The surface that this binder covered on its target, a bacterial VOC domain-containing protein, ran from a helix through an adjoining loop and across several strands. It was largely hydrophobic, with aromatic and aliphatic side chains interspersed with a few charged and polar ones. The binder was a minibinder of 64 residues with three helices.

Target sequence: MQIRHVIIKVDDQDKALAFYTSVLGFRKSQDRPGRVRWLTVASPRGPKGVELVLESNAHAPARASQKALYDAVFPAAILSTKDIAAEYQRLKGLGVKFRGKPKKMGSSTFVFFDDTCGNYIVLLQSEP

Starting binder sequence: SYAELIANAPSPEGAMATLIAEGRQAFLEVLLYGDQLPPAVRRRNERLARDVSDFLRDPMRDDQ

Predicted starting complex, target first:
Amino acid sequence: MQIRHVIIKVDDQDKALAFYTSVLGFRKSQDRPGRVRWLTVASPRGPKGVELVLESNAHAPARASQKALYDAVFPAAILSTKDIAAEYQRLKGLGVKFRGKPKKMGSSTFVFFDDTCGNYIVLLQSEP
Amino acid sequence: SYAELIANAPSPEGAMATLIAEGRQAFLEVLLYGDQLPPAVRRRNERLARDVSDFLRDPMRDDQ
Repeated sequence: MQIRHVIIKVDDQDKALAFYTSVLGFRKSQDRPGRVRWLTVASPRGPKGVELVLESNAHAPARASQKALYDAVFPAAILSTKDIAAEYQRLKGLGVKFRGKPKKMGSSTFVFFDDTCGNYIVLLQSEP
Repeated sequence: SYAELIANAPSPEGAMATLIAEGRQAFLEVLLYGDQLPPAVRRRNERLARDVSDFLRDPMRDDQ
């Protein structure tokens, strides 16, 4: 069995699509209209067949829970890169808000950014 | 410290992910069920959630 879809909750799917594609560099994969819009993005860097579902948090209980976690800085996801220094500079130049600078802890380096969609995301490099 | 725990773990990524999950779970238990928790359990969860949240805010110090 393989991982196919991973869900992240977002406050606005159009805003999320723009951020995850134009800013983060993901590609739109699926976009099916309906009462529940099925919207996915995929990394051009892989892994193949894995897609991030940008799912609406429009319902009040889900939205309230997400806001509370965001205000307490509990991240929604961990995304990895092979070069966190380059990615940090690139994203910062595009106006992405980070919490501090990348911090090395053993063989891993971490930094948090705001996805503008109600989430903090951990950006990770596990290897130099 | 949490930073030392993560740095010395066999998998710093796994240690960070576990710390986030434990803090998040403690935070949500207080948020959703706070007054229904035994007082000692509530206090432990509040302390854990606060300690992890403070660490997550603080790893971003850039004036060092």

In the starting model, the binder's first helix rested on target Met105. Its second helix stretched from target Leu124 and Phe110 to Ala68 and Leu69, and its third lay over target Val73, Phe74 and Phe112. All structures and binding outcomes described here were computed, not measured. Each trial made one change to the best design so far, called the reference, which at first was the starting binder.

## Trial 1: L5R

When introduced into the starting binder, L5R improved predicted binding. Neither leucine nor arginine at this position in the first helix made a steady contact with the target, so the contacts did not explain the gain. An effect on the binder's own helix or overall charge was possible. The change was carried forward into the reference.

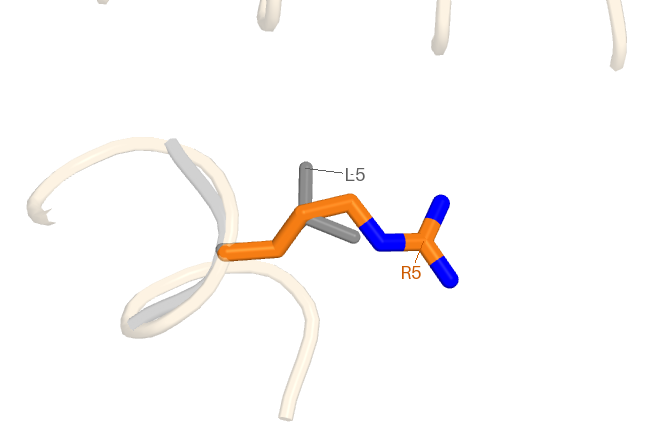
Close-up of L5R, with the old side chain in gray and the new one in orange; target residues, blue when present, were too distant to draw. In every panel, a dashed line is a polar contact in that particular model; the text counts only contacts that most of the models share.

## Trial 2: F27A

Binding was modelled for F27A, which hurt it severely. In the binder's second helix, Phe27 had nestled against target Ala68, Leu69, Ala72 and Phe74, whereas alanine reached only Phe74. Removing the ring probably left the hydrophobic face of the target helix poorly covered. The change was discarded.

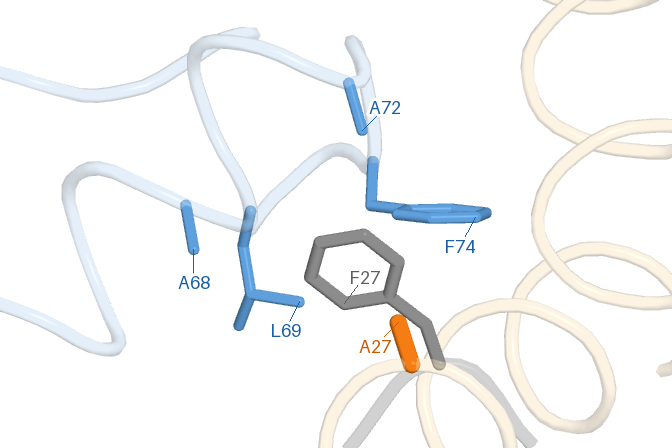
F27A beside target Ala68, Leu69, Ala72 and Phe74.

## Trial 3: L28Q

The binder carrying L28Q roughly matched the reference in predicted binding. Leu28, in the second helix, had leaned on target Leu69, and glutamine did the same. Its methylene groups apparently supplied enough nonpolar surface, suggesting that this contact did not require a fully hydrophobic residue. With no clear gain, the reference kept leucine.

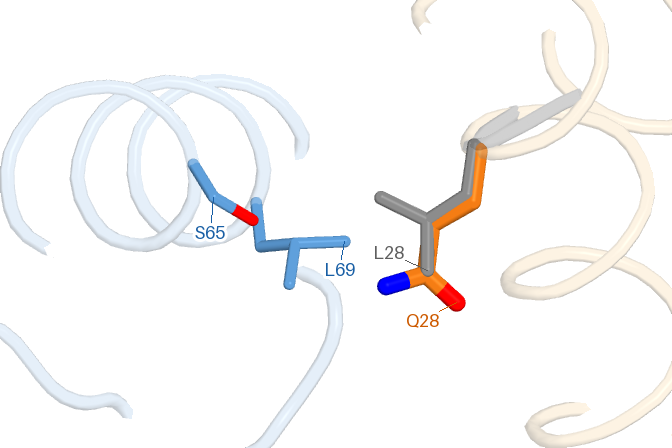
L28Q with target Ser65 and Leu69.

## Trial 4: M16A

For M16A, predicted binding was sharply down. Met16 had extended from the binder's second helix to target Met105 and Phe110, while alanine held no lasting contact. Methionine's long, flexible side chain fits well against aromatic rings and other methionines, and cutting it back probably opened a gap. Met16 stayed.

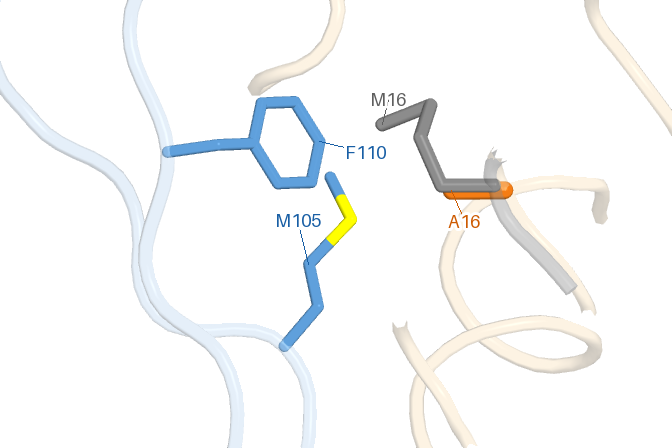
M16A next to target Met105 and Phe110.

## Trial 5: A49R

Introducing A49R greatly impaired predicted binding. Ala49, in the binder's third helix, had only grazed target Phe74. Arginine pressed against that ring, and binder Pro12 gained a contact with target Ser108, but binder Arg24 lost target Phe74 and binder Leu28 lost target Leu69. The long side chain seemed to win its contact by displacing established ones, and it was not kept.

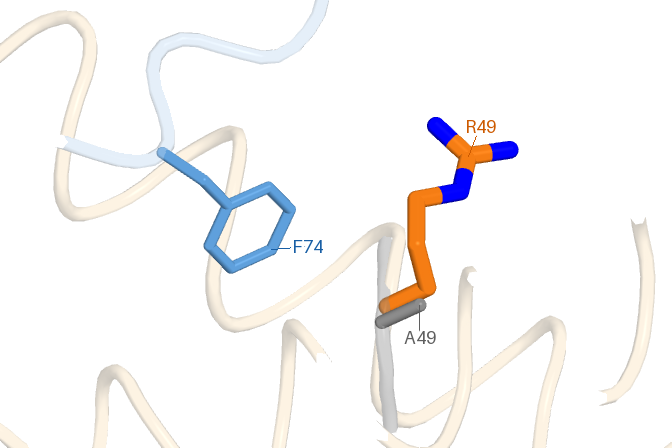
A49R alongside target Phe74.

## Trial 6: S53Y

Binding was evaluated for S53Y, which hurt the prediction badly. From the binder's third helix, Ser53 had hydrogen-bonded to the backbone of target Ala72 and sat against target Phe74. The tyrosine variant could not be placed reliably on the target, so its contacts were unknown. A plausible reading was that a bulky ring could not fit where serine approached the backbone so closely. Serine remained.

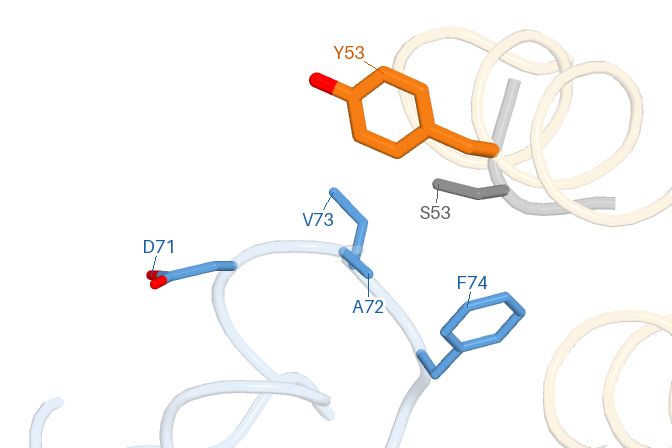
S53Y with target Asp71, Ala72, Val73 and Phe74.

## Trial 7: G23D

With G23D, the binder fell far short of the reference in predicted binding. Gly23, in the second helix, had lain just within reach of target Phe74. No trustworthy arrangement of the complex emerged with aspartate, leaving the cause uncertain. Glycine may have left room for the target's ring, which a carboxylate would suit in neither size nor polarity. The change was dropped.

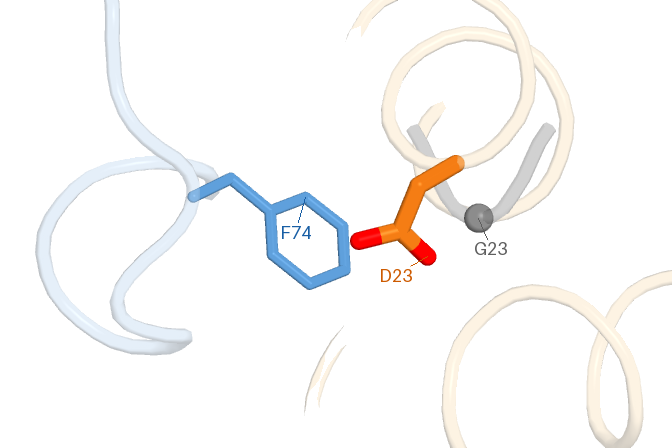
G23D near target Phe74.

## Trial 8: L56F

For L56F, predicted binding was essentially flat. Leu56, in the binder's third helix, had touched target Val73, Phe74 and Phe112, and phenylalanine exchanged the Phe74 contact for Pro75. Elsewhere, binder Ala3 met target Met105 and binder Ile6 and Pro12 met target Phe110, while binder Glu13 lost its hydrogen bond to target Ser126. Gains and losses appeared to cancel, and leucine was retained.

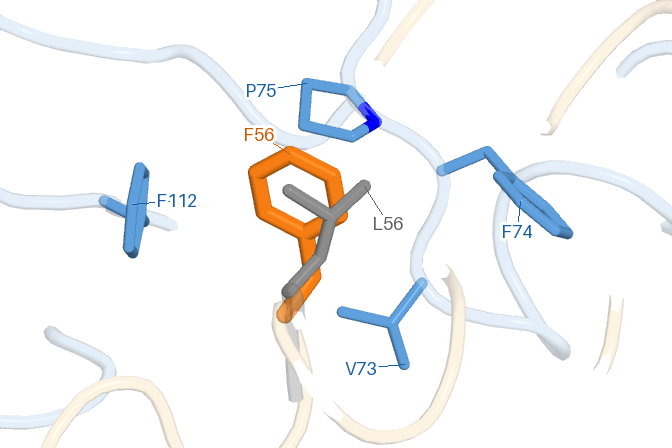
L56F among target Val73, Phe74, Pro75 and Phe112.

## Trial 9: P59V

When placed in the reference, P59V improved predicted binding. Pro59, late in the binder's third helix, had merely brushed target Lys103. Valine hydrogen-bonded to that lysine through its own backbone and settled against target Met105 and Phe112.

The neighbours adjusted too. Binder Met60 left target Lys103 for Val73 and Arg99 and formed a backbone-to-backbone hydrogen bond with target Gly100, while binder Arg57 no longer sat close to the like charge of target Arg99. Proline restricts the backbone and lacks an amide hydrogen, so replacing it plausibly let this whole segment fit better. P59V joined L5R in the reference.

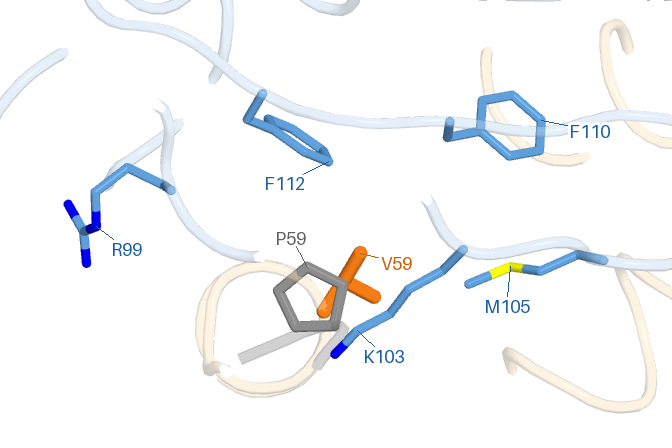
P59V with target Arg99, Lys103, Met105, Phe110 and Phe112.

## Trial 10: R24L

Binding was computed for R24L, which weakened it. At this position in the binder's second helix, both arginine and leucine lay against target Leu69 and Phe74. Binder Ile6 gained target Phe110, but binder Leu28 slipped off target Leu69. These shifts explained the loss only partly; arginine's longer stem may have covered the patch better while leaving its charge in water. Arg24 stayed.

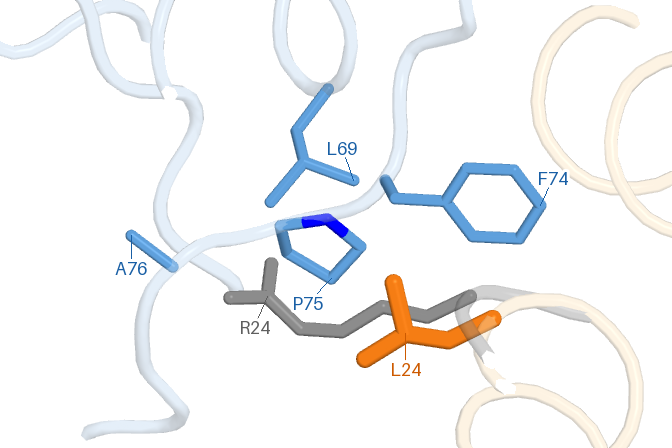
R24L beside target Leu69, Phe74, Pro75 and Ala76.

## Trial 11: L56K

The binder carrying L56K underperformed the reference by a wide margin in predicted binding. Lysine kept leucine's contacts with target Val73 and Phe112 and hydrogen-bonded to the backbone of target Ala72 and Val73, but lost Phe74. Binder Ser53 also let go of target Ala72 and Phe74, and binder Met16 of target Met105.

Since phenylalanine had been tolerated here, charge was a likelier problem than size. The new hydrogen bonds probably could not repay the cost of moving an ammonium group out of water. The change was rejected.

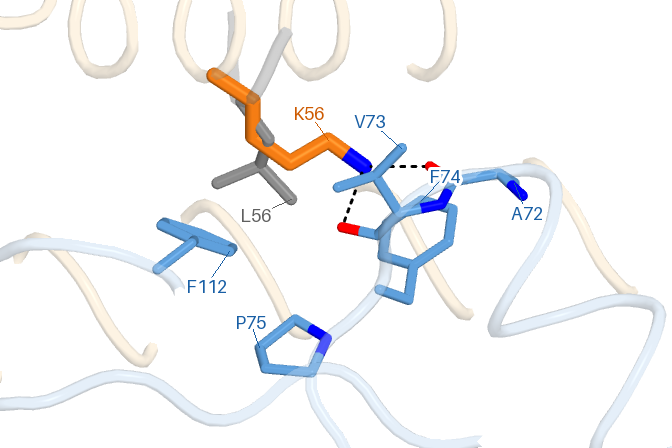
L56K among target Ala72, Val73, Phe74, Pro75 and Phe112.

## Trial 12: I20W

For I20W, modelled binding was steeply down. Ile20, in the binder's second helix, had rested on target Pro75. Tryptophan kept that contact, reached target Ala76 and Ile78, and hydrogen-bonded to the Pro75 backbone. The added contacts did not account for the loss, although the large indole may have fitted only under strain. Isoleucine remained.

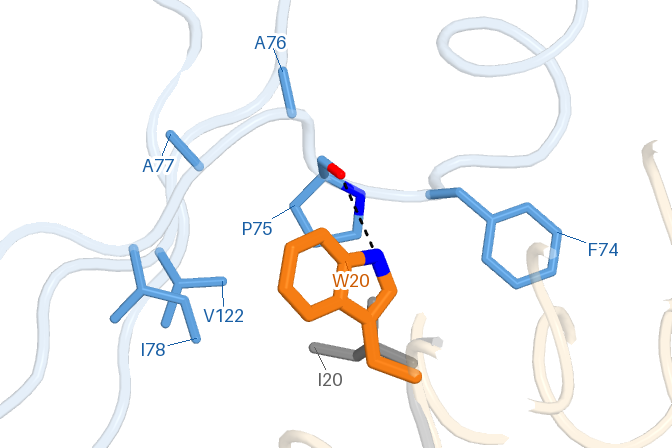
I20W with target Phe74, Pro75, Ala76, Ala77, Ile78 and Val122.

## Trial 13: A49S

Introducing A49S had no appreciable effect on predicted binding. Like alanine, serine at this third-helix position only skimmed target Phe74. Set beside the arginine result, this suggested that the site could accept some polarity in a small, uncharged side chain. The reference kept alanine.

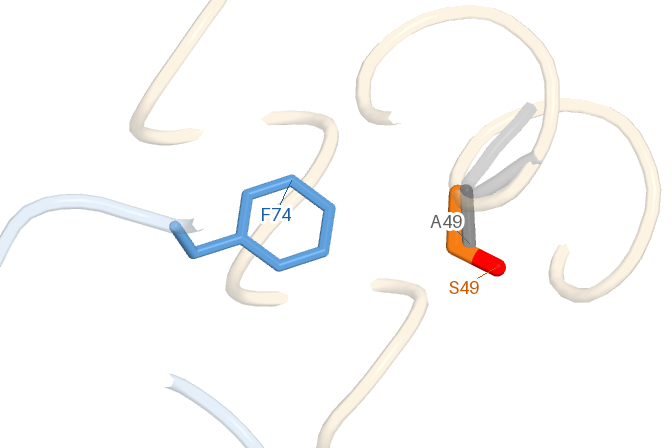
A49S alongside target Phe74.

## Trial 14: R57Y

Binding was modelled for R57Y, which hurt it. Arg57, in the binder's third helix, had touched target Val73 and hydrogen-bonded to the backbone of target Asp71. Tyrosine preserved only the Val73 contact. Arginine is a flexible donor well suited to backbone carbonyls near a helix end, so the missing bond was the likely cost. The change was set aside.

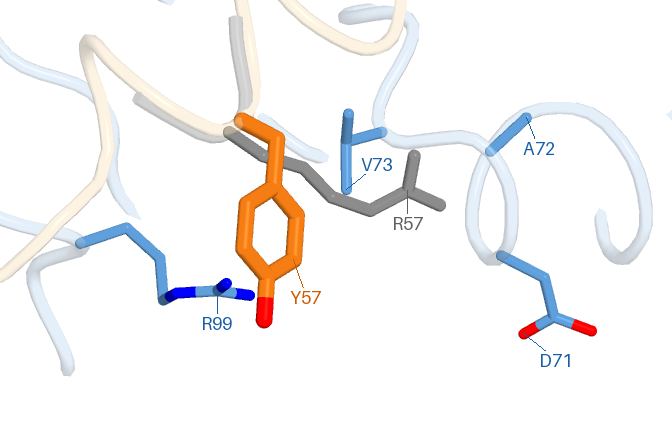
R57Y next to target Asp71, Ala72, Val73 and Arg99.

## Trial 15: V59Q

With V59Q, the binder was about level with the reference in predicted binding. Glutamine still lay against target Met105 and Phe112, and it hydrogen-bonded to target Lys103, as valine's backbone had done. That such different residues fared alike suggested that the earlier gain owed more to removing proline than to valine's particular shape. Valine was retained.

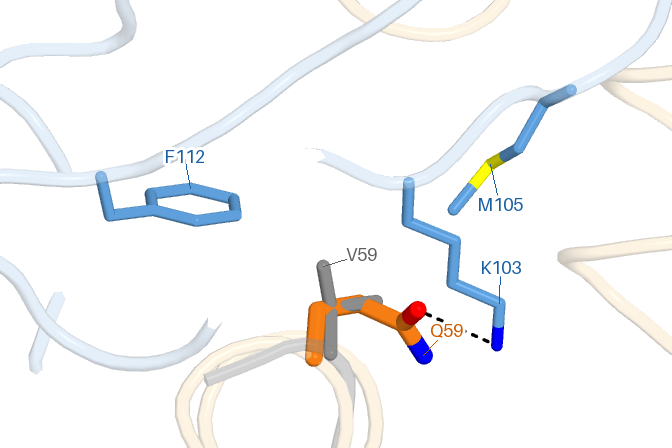
V59Q with target Lys103, Met105 and Phe112.

## Trial 16: P12W

For P12W, predicted binding was far lower. Pro12, at the start of the binder's second helix, had touched target Ser108. Tryptophan added contacts with target Met105 and Gly106 and a hydrogen bond to the Met105 backbone, but binder Ala7, Met16 and Val59 all lost their hold on that methionine. The bulky ring seemed to disrupt packing shared among the helices, and proline stayed.

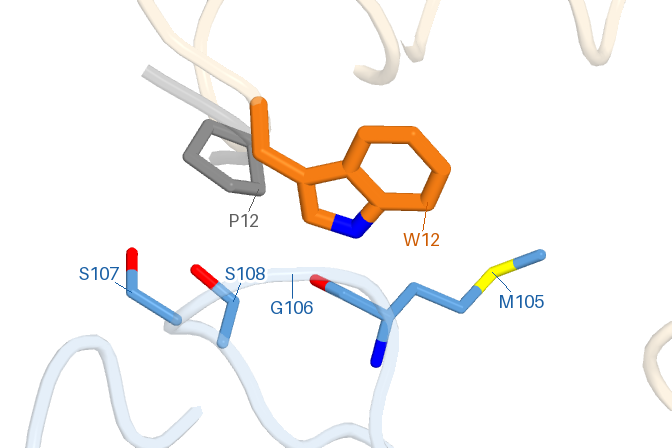
P12W beside target Met105, Gly106, Ser107 and Ser108.

## Trial 17: F27L

When introduced into the reference, F27L left predicted binding about the same. Leucine maintained the second helix's contacts with target Ala68, Leu69 and Phe74. It no longer reached target Ala72, against which binder Ser53 now packed. Together with the alanine result, this implied a need for hydrophobic bulk, with or without an aromatic ring. Phenylalanine was kept.

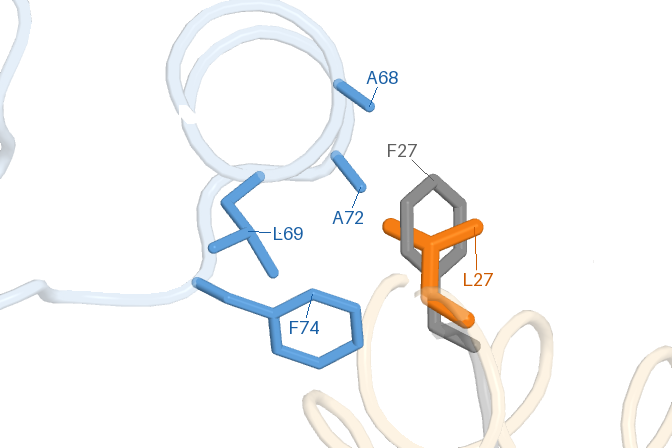
F27L with target Ala68, Leu69, Ala72 and Phe74.

## Trial 18: R61L

Binding was computed for R61L, which reduced it. Arg61, in the loop after the binder's third helix, had hydrogen-bonded through its backbone to target Lys103. Leucine lost that bond and made only glancing contact with target Arg99. Because leucine has the same backbone groups, the effect was probably indirect, through the path of the loop. The change was not adopted.

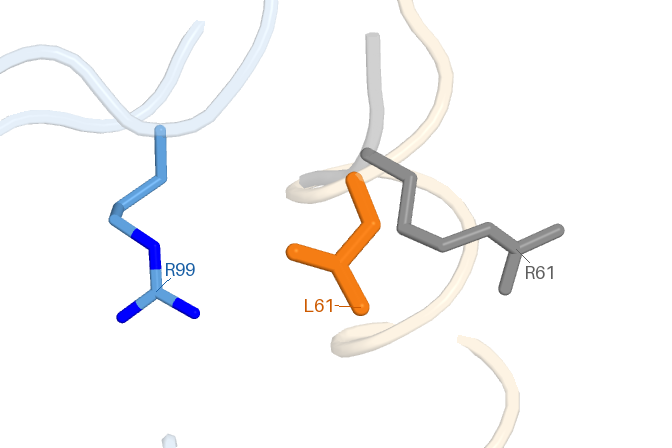
R61L near target Arg99.

## The resulting design and what the target favored

The best design overall carried L5R+P59V, and its predicted binding was far better than that of the starting binder.

Final binder sequence: SYAERIANAPSPEGAMATLIAEGRQAFLEVLLYGDQLPPAVRRRNERLARDVSDFLRDVMRDDQ

Its interface was modelled with confidence and included a salt bridge between binder Asp63 and target Lys103.

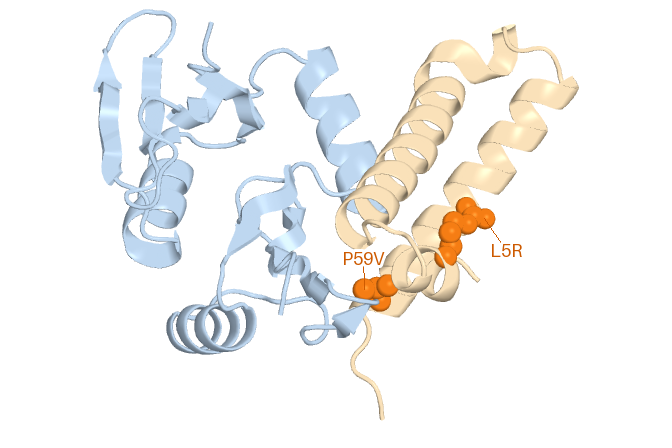
The whole final complex, with the target in pale blue, the binder in pale orange and the side chains changed by L5R+P59V as orange spheres.

The predictions favored a binder that covered two hydrophobic areas of the target, one around Leu69 and Phe74 and the other around Met105, Phe110 and Phe112. On the binder, this meant a long nonpolar side chain at position 16 and a substantial hydrophobic one, leucine or phenylalanine, at 27 and 56. Close to target Phe74, small residues were preferred: glycine at binder position 23, alanine or serine at 49, and serine at 53. Binder position 28 was more forgiving and accepted glutamine.

Around that core, the predictions favored hydrogen bonds from binder Ser53 and Arg57 to the target backbone, and valine or glutamine over proline at binder position 59, beside target Lys103. Arginine fared better than leucine at binder positions 5, 24 and 61, although at 5 it made no steady target contact.

The changes to avoid, by these predictions, were trimming binder Met16 or Phe27 to alanine, putting a charge at 56, introducing large or charged residues at 23, 49 or 53, and placing tryptophan at 12 or 20. Added contacts at one position were a poor guide to predicted binding, especially when they came at the expense of neighbouring residues' packing.